Scientist: This site on an HTH arsR-type domain-containing protein mixes arginines and small polar residues with exposed hydrophobic patches. How does a binder accommodate all three?

The target is: MQDAADDASELLKALANRHRLLILCQLIDGERSVGQLAEFLGIRDSTVSQHLALLRRDRIIAGRRDGQTIWYRIESEPARNVIAALYGSFCAV

The starting 85-residue minibinder is: SNIDLNDDNLIFVGLEFEVIEPGVEFKAEDFSTKDVEVDIWEQEGWIVVDIFAKRSVDYDELFDVVSRVIRELTKYHKLYKIMVN

The predicted pose of the binder on its target:
Amino acid sequence: MQDAADDASELLKALANRHRLLILCQLIDGERSVGQLAEFLGIRDSTVSQHLALLRRDRIIAGRRDGQTIWYRIESEPARNVIAALYGSFCAV
Amino acid sequence: SNIDLNDDNLIFVGLEFEVIEPGVEFKAEDFSTKDVEVDIWEQEGWIVVDIFAKRSVDYDELFDVVSRVIRELTKYHKLYKIMVN
Repeated sequence: MQDAADDASELLKALANRHRLLILCQLIDGERSVGQLAEFLGIRDSTVSQHLALLRRDRIIAGRRDGQTIWYRIESEPARNVIAALYGSFCAV
Repeated sequence: SNIDLNDDNLIFVGLEFEVIEPGVEFKAEDFSTKDVEVDIWEQEGWIVVDIFAKRSVDYDELFDVVSRVIRELTKYHKLYKIMVN
């Protein structure tokens, strides 16, 4: 079905960025805040937030509020499966 | 959406609001313009507003959109964080 191919294509486009891949790698093992992700990647919080906005639009991630912090997690099972497949090859923890 | 979020030449404004008065609906299309795209997400007591424009945008138009979002949402909720990239 062309709709499934379109969905897969949009997923791959969302994953086709170094920072977004690294963000998702950090989320494999648990929830992270913007600040934690920025520290891990060595980039600005605002740059992470921009990447999270794209991942949010494609419903790859979701957030939950705890106090004054939003904690992000992977929500898309297709995205999780792709990242898990790449994990051992590219995202050494 | 007419804006490619993979474009390297974007302005991003991220706004985070704490939900104080639940049950008030906000539609992204009420804030978006031709050249300024708005997404609104409510997640577990929190509202996140993502605002995108190309860097060639009329900055008065961008500022108007951002200002309208803040003005309307703060009638009911608390602005917590602003991120600009």

Colleague: The structures and binding outcomes here are all computed, with nothing measured experimentally. Edited residues always belong to the binder, and the partners they touch belong to the target. The best design so far is the template for each new one.

Scientist: Phe12, on strand 1, rests on the target's helical Ser49, Gln50 and Ala53, while loop residue Glu44 grazes Arg64 and Arg65. Would I regret ordering Phe12→Leu + Glu44→Ile?

Colleague: Probably; predicted binding gets worse. No reliable pose emerges. Leucine may cover the helix less well, but either edit could be responsible.

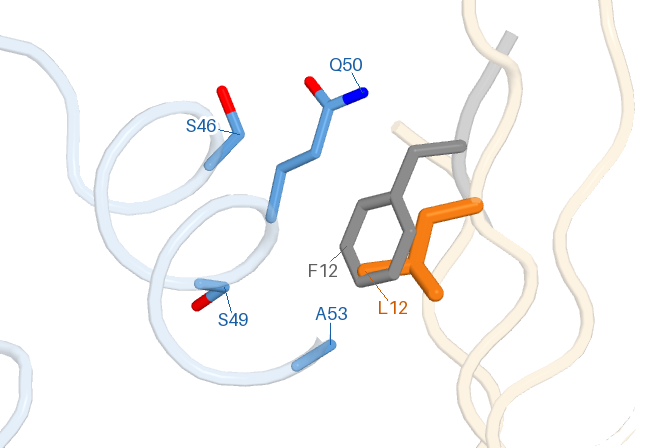
Phe12→Leu near target Ser49, Gln50 and Ala53, with the old side chain gray, the new one orange and target residues blue. Here and below, any dashes link polar atoms that lie close in one sampled model; only those that persist from model to model count as bonds in the text.

Scientist: Ser1 brushes Arg57, and Trp46, on strand 3, lies against Arg65 and Ile70. Does Ser1→Glu + Trp46→Tyr weaken or strengthen binding?

Colleague: Neither; modelled binding is steady, so the template stays. Glu1 finds no lasting partner. Tyr46 keeps tryptophan's contacts, reaches Arg64 and hydrogen-bonds to Gly63's backbone, apparently an even exchange.

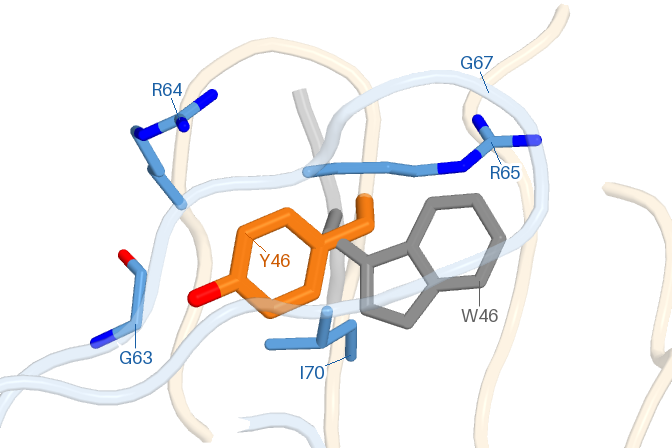
Trp46→Tyr near target Gly63, Arg64, Arg65 and Ile70.

Scientist: Loop residue Leu5 touches Leu54 and Arg57, while Val48, on strand 3, hardly reaches Arg56 and Ile70. Does Leu5→Tyr + Val48→Trp bind more tightly than the template?

Colleague: No, predicted binding is essentially unchanged. Tyr5 extends to Lys13 and Ala14 and hydrogen-bonds to Arg57 and Asp58, while Trp48 covers Arg56, Gly63 and Ile70. Accommodating the bulk may offset the added contact.

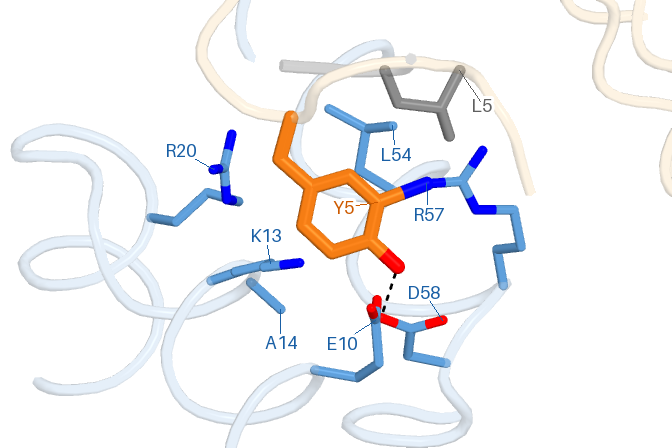
Leu5→Tyr near target Lys13, Leu54, Arg57 and Asp58.

Scientist: Loop residue Asn6 hydrogen-bonds to Arg20, and Val48 still skims Arg56 and Ile70. Is it true that Asn6→His + Val48→Ile binds more poorly?

Colleague: No, it is predicted to bind more strongly and becomes the template. His6 settles against Lys13 and Leu54, and Ile48 against Arg56 and Ile70. Closer packing at either position could explain the gain.

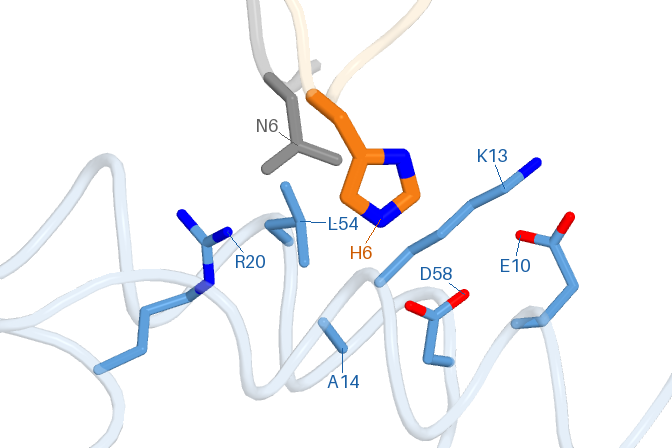
Asn6→His near target Lys13, Arg20 and Leu54.

Scientist: Gln43, on strand 2, touches Gly63 and hydrogen-bonds to its backbone. Is Gln43→Ile predicted to be an improvement?

Colleague: No, a large step backward, with no dependable pose. Isoleucine's side chain cannot make that hydrogen bond, which this template may rely on.

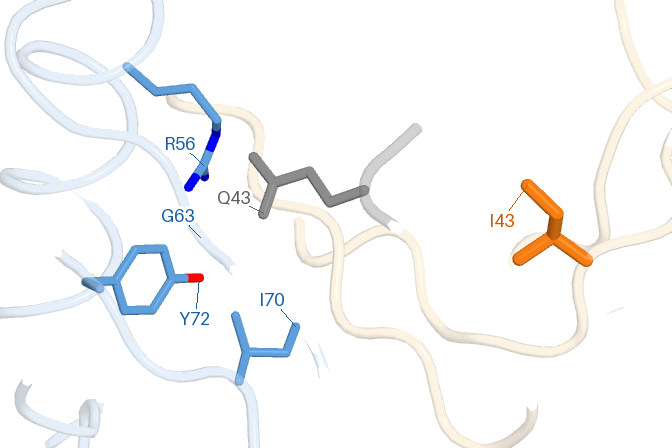
Gln43→Ile laid onto the earlier design's pose, near target Arg56, Gly63 and Tyr72.

Scientist: On that same strand, Trp41 leans on Arg56 and Arg57, while Gln43 holds Gly63. Is Trp41→Glu + Gln43→Ile a better binder than the template?

Colleague: Yes, it is the better predicted binder, and both edits carry forward. Glu41 forms a salt bridge with Arg56, and Ile43 sits against Gly63 and Arg64. Binder Asp8 gains a hydrogen bond to Asn17, and binder Glu37 and Asp39 reach Arg57. Since Ile43 alone fares badly, Glu41 makes the difference in this pairing, perhaps by letting the strand seat differently.

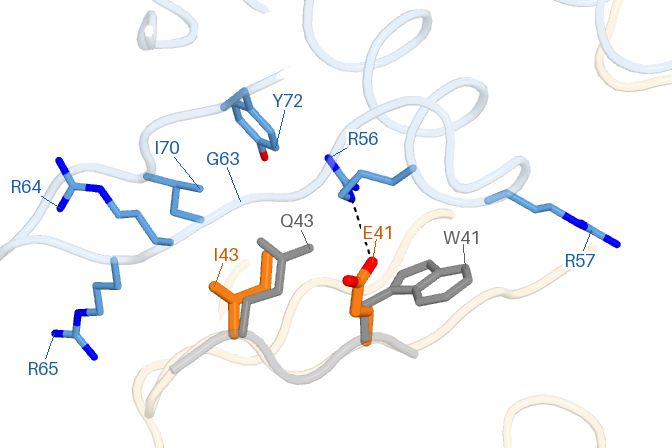
Trp41→Glu + Gln43→Ile near target Arg56, Arg57, Gly63 and Arg64.

Scientist: Phe12 covers Ser49, Gln50 and Ala53, and Ile48 meets Arg56 and Ile70. Is Phe12→Ser + Ile48→Trp an order I'd regret?

Colleague: Probably; computed binding gets far worse, and no convincing pose remains. Trp48 is tolerated in an earlier design, so suspicion falls on losing the Phe12 ring, though the edits aren't separated.

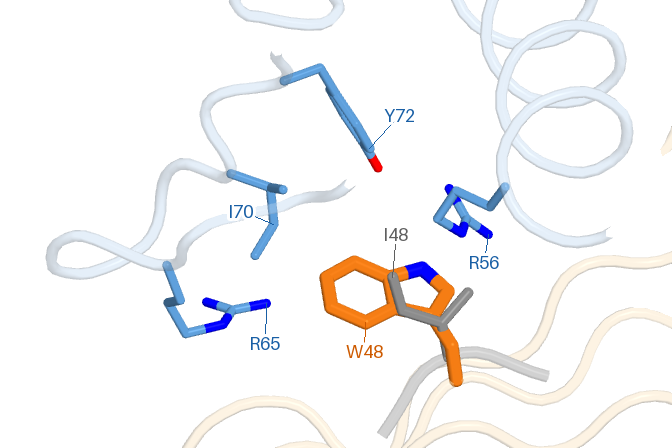
Ile48→Trp near target Arg56, Arg65, Ile70 and Tyr72.

Scientist: His6 now touches Lys13, Ala14 and Leu54, and Asp39, on strand 2, salt-bridges to Arg57. Does His6→Tyr + Asp39→Arg weaken or strengthen binding?

Colleague: Neither, by prediction. Tyr6 trades Leu54 for hydrogen bonds to Arg57 and Asp58. Arg39 still touches Arg57, but the bridges from binder positions 37 and 39 go, while binder Glu18 gains one to Arg65. These changes may cancel.

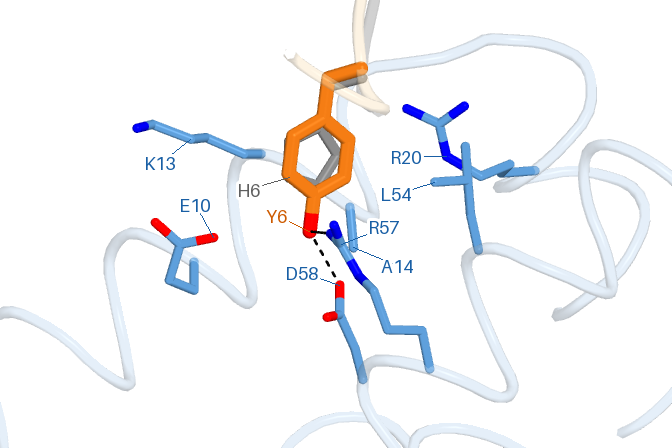
His6→Tyr near target Lys13, Ala14, Arg57 and Asp58.

Scientist: With His6 on Lys13, Ala14 and Leu54, and Ile48 on Arg56 and Ile70, is it true that His6→Asp + Ile48→Asp binds more poorly?

Colleague: Yes, far more poorly in the prediction. Asp6 has no stable contact, and Asp48 scarcely reaches its partners. Despite the positive charges nearby, short carboxylates probably cannot replace the lost packing, and they are costly to strip of water.

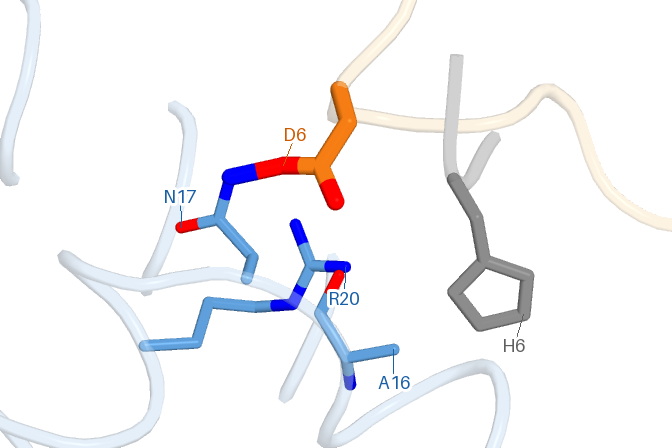
His6→Asp, with the old binder laid onto the new pose, near target Ala16, Asn17 and Arg20.

Scientist: Phe12 spans Ser49, Gln50 and Ala53, and the backbone of Val84, on strand 4, hydrogen-bonds to Ser46. Is Phe12→His + Val84→Ser predicted to improve on the template?

Colleague: No, it's a step backward. His12 keeps only Gln50, Ser84 just grazes Ser46, and binder Phe52 loses Ala53. A polar ring may suit this patch less, although Ser84 could contribute.

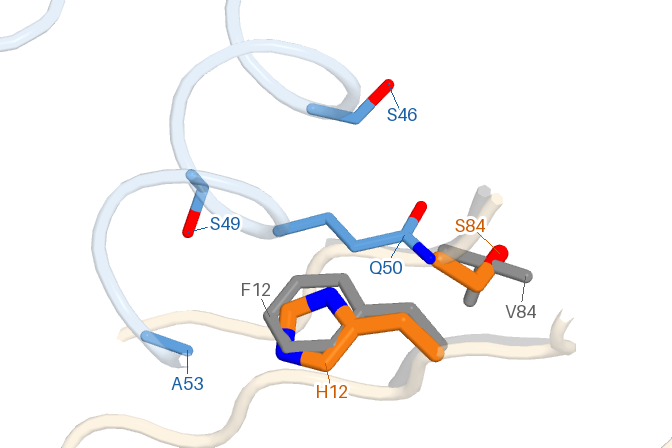
Phe12→His + Val84→Ser near target Ser46, Ser49, Gln50 and Ala53.

Scientist: Beside that Phe12 patch, terminal Asn85 hydrogen-bonds to Ser46, Thr47 and Gln50. Is Phe12→Asn + Asn85→Phe a better binder?

Colleague: No, it is expected to be much poorer. Asn12 hardly meets the helix, and Phe85 lies on Ser49 and Gln50 without the hydrogen bonds. The swap seems to sacrifice both nonpolar cover and polar pairing.

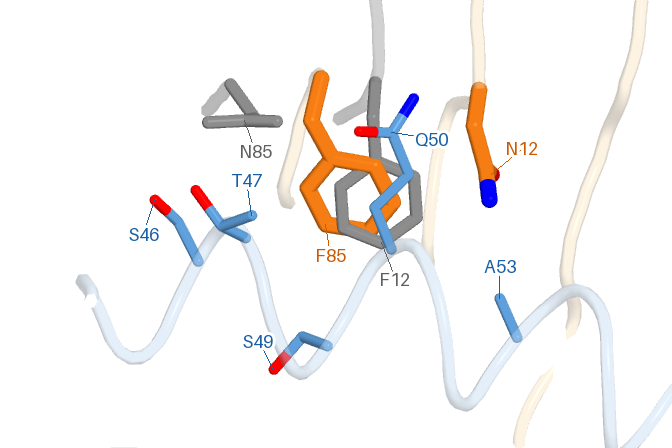
Phe12→Asn + Asn85→Phe near target Ser46, Thr47, Gln50 and Ala53.

Scientist: Glu41 and Asp50 both salt-bridge to Arg56, and Asp50, on strand 3, also touches Ala53. Would I regret ordering Glu41→Asp + Asp50→Tyr?

Colleague: Probably; modelled binding worsens. Asp41 keeps its bridge, but Tyr50 only rests against Ala53 and Arg56, and binder Phe12 loses Ala53. Binder Asp39 gains a bridge to Arg56, so crowding by tyrosine may matter as much as the lost charge.

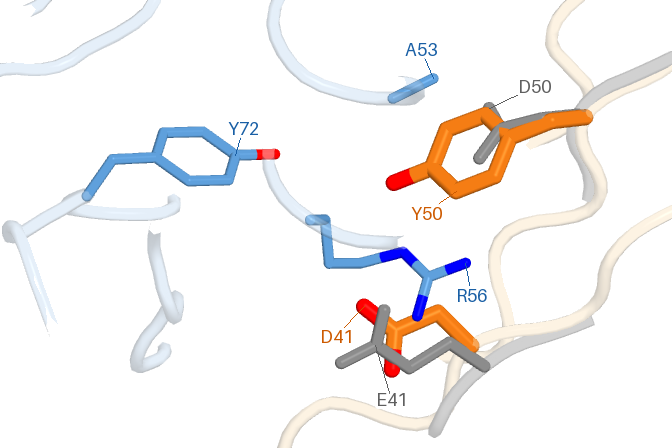
Glu41→Asp + Asp50→Tyr near target Ala53, Arg56 and Tyr72.

Scientist: Leu5 lies against Arg57, and Val84's backbone bonds to Ser46. Does Leu5→Asp + Val84→Ser weaken or strengthen binding?

Colleague: It weakens predicted binding greatly. Ser84 keeps the backbone bond. Asp5 salt-bridges to Arg57 but sits close to the target's Asp58, while binder His6 loses Leu54 and binder Asp8 loses Asn17. Repulsion plausibly unsettles the loop, though Asp5 isn't tested alone.

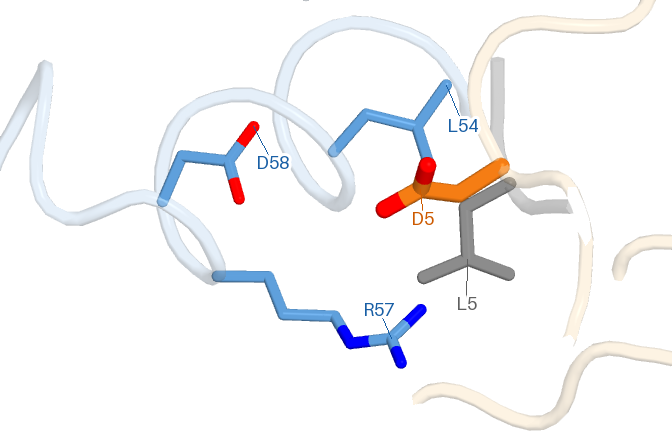
Leu5→Asp near target Leu54, Arg57 and Asp58.

Scientist: Trp46 now contacts Arg65, Gln68 and Ile70. Does Trp46→Leu bind more tightly than the template?

Colleague: Yes, computed binding is tighter, making this the new template. Leu46 keeps Arg65 and Ile70, while binder Glu18 gains a salt bridge to Arg65 and binder Glu44 moves against it. The smaller side chain probably gives those acids room to approach.

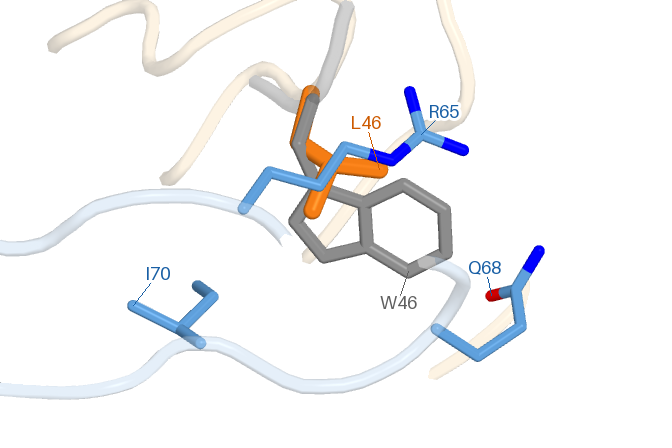
Trp46→Leu near target Arg65, Gln68 and Ile70.

Scientist: His6 touches Lys13, Ala14 and Leu54 and hydrogen-bonds to Asp58; Phe12 covers Ser49, Gln50 and Ala53. Is it true that His6→Gln + Phe12→Gln binds more poorly?

Colleague: Yes, predicted binding falls sharply. Gln6 merely brushes Lys13 and Ala16, Gln12 keeps Gln50 and Ala53, and binder Glu41 loses its bridge to Arg56. Flexible amides may position the binder less firmly than rings do.

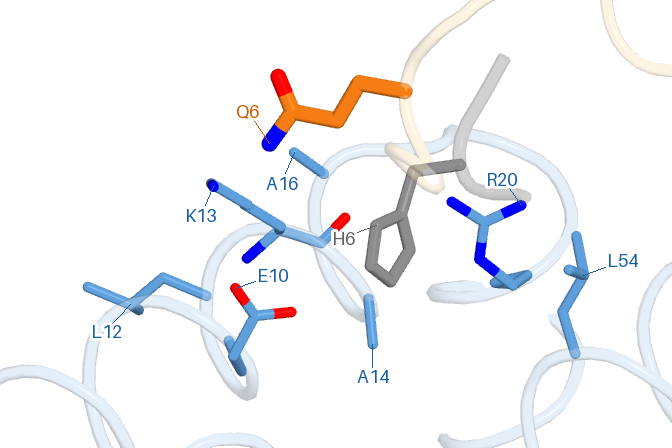
His6→Gln near target Lys13, Ala14, Ala16 and Leu54.

Scientist: Asp39 pairs with Arg57, and Leu46 sits on Arg65 and Ile70. Is Asp39→Phe + Leu46→Tyr predicted to be an improvement?

Colleague: No, a step backward. Phe39 lies against Arg57, and Tyr46 trades Ile70 for a hydrogen bond to Gly67's backbone. Binder positions 18, 37 and 39 lose their salt bridges. Either ring may obstruct nearby charge pairing.

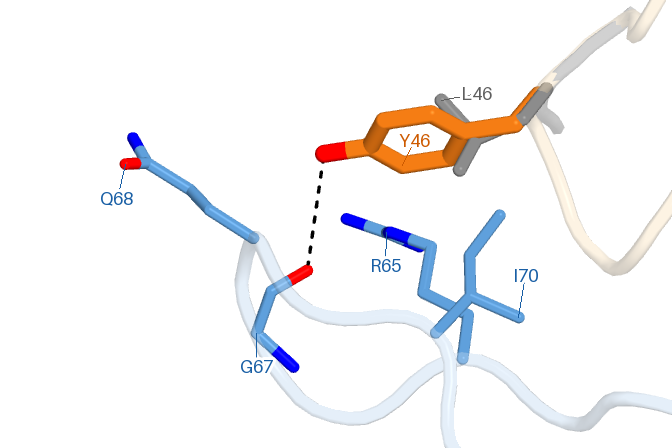
Leu46→Tyr near target Arg65, Gly67 and Ile70.

Scientist: Asp39 still bridges to Arg57, while Tyr80, on strand 4, only skims Gln68. Is Asp39→Gly + Tyr80→Leu a better binder?

Colleague: Yes, it's the better binder by prediction and becomes the template. Gly39 hardly touches Arg57, Leu80 has no consistent partner, and binder Phe52 gains Gln50. The contacts don't readily explain the improvement.

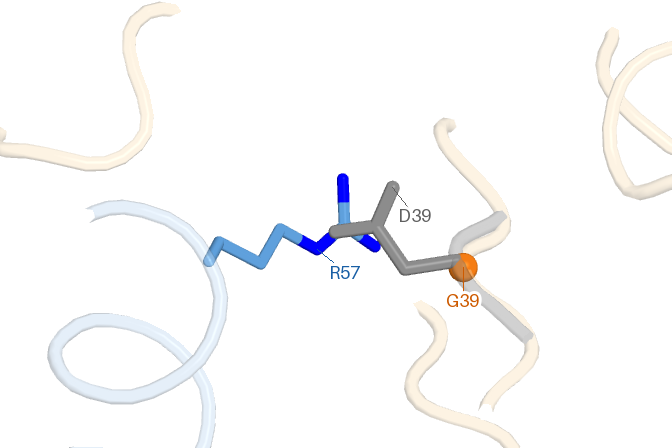
Asp39→Gly near target Arg57.

Scientist: Glu44 touches Arg65 and bonds to it through its own backbone, and Phe52, on strand 3, rests on Gln50 and Ala53. Does Glu44→Asp + Phe52→Tyr make a better binder than the template?

Colleague: No, it is predicted to be poorer. Asp44 holds on to Arg65, but Tyr52 exchanges its packing for a hydrogen bond to Gln50's backbone, and binder Asn85 loses Thr47. The hydroxyl may shift the binder against the helix, though Asp44 could share the blame.

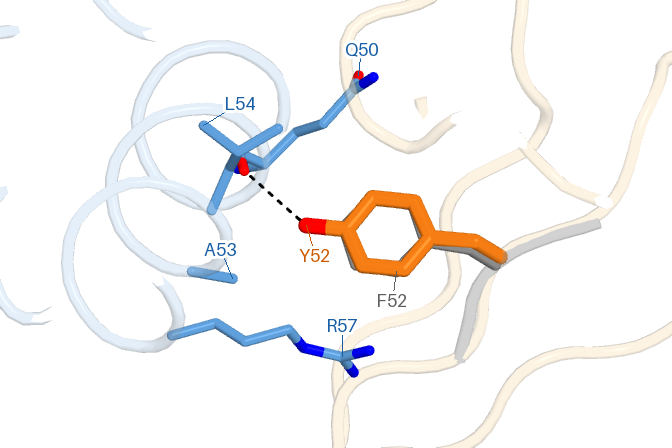
Phe52→Tyr near target Gln50, Ala53 and Leu54.

Scientist: Which design comes out best overall?

Colleague: The one carrying Asn6→His + Asp39→Gly + Trp41→Glu + Gln43→Ile + Trp46→Leu + Val48→Ile + Tyr80→Leu. It is predicted to bind far better than the start, with a confidently modelled interface.

Its sequence is: SNIDLHDDNLIFVGLEFEVIEPGVEFKAEDFSTKDVEVGIEEIEGLIIVDIFAKRSVDYDELFDVVSRVIRELTKYHKLLKIMVN

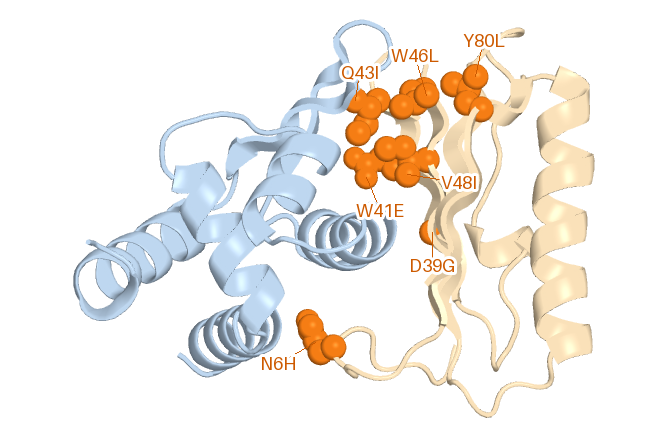
The final complex, with the target pale blue, the binder pale orange and side chains that differ from the start as orange spheres.

Scientist: So what does this target want from a binder?

Colleague: The predictions favor phenylalanines at binder positions 12 and 52 over the target's Gln50 and Ala53, with Asn85 supplying hydrogen bonds alongside. A ring at binder position 6, histidine or tyrosine, suits Lys13 and Ala14. Against the target's strands, they favor aliphatic Leu46 and Ile48, plus Ile43 when Glu41 accompanies it. Binder acids meet the arginines: Glu41 and Asp50 at Arg56, Glu37 at Arg57, and Glu18 at Arg65. The bridge from position 39 appears dispensable.

Mostly on the evidence of paired edits, the predictions disfavor smaller or polar replacements for binder Phe12, aspartate at 5, 6 or 48, and tyrosine at 50 or 52. Acids seem to help where they reach an arginine without giving up packing or approaching another acid.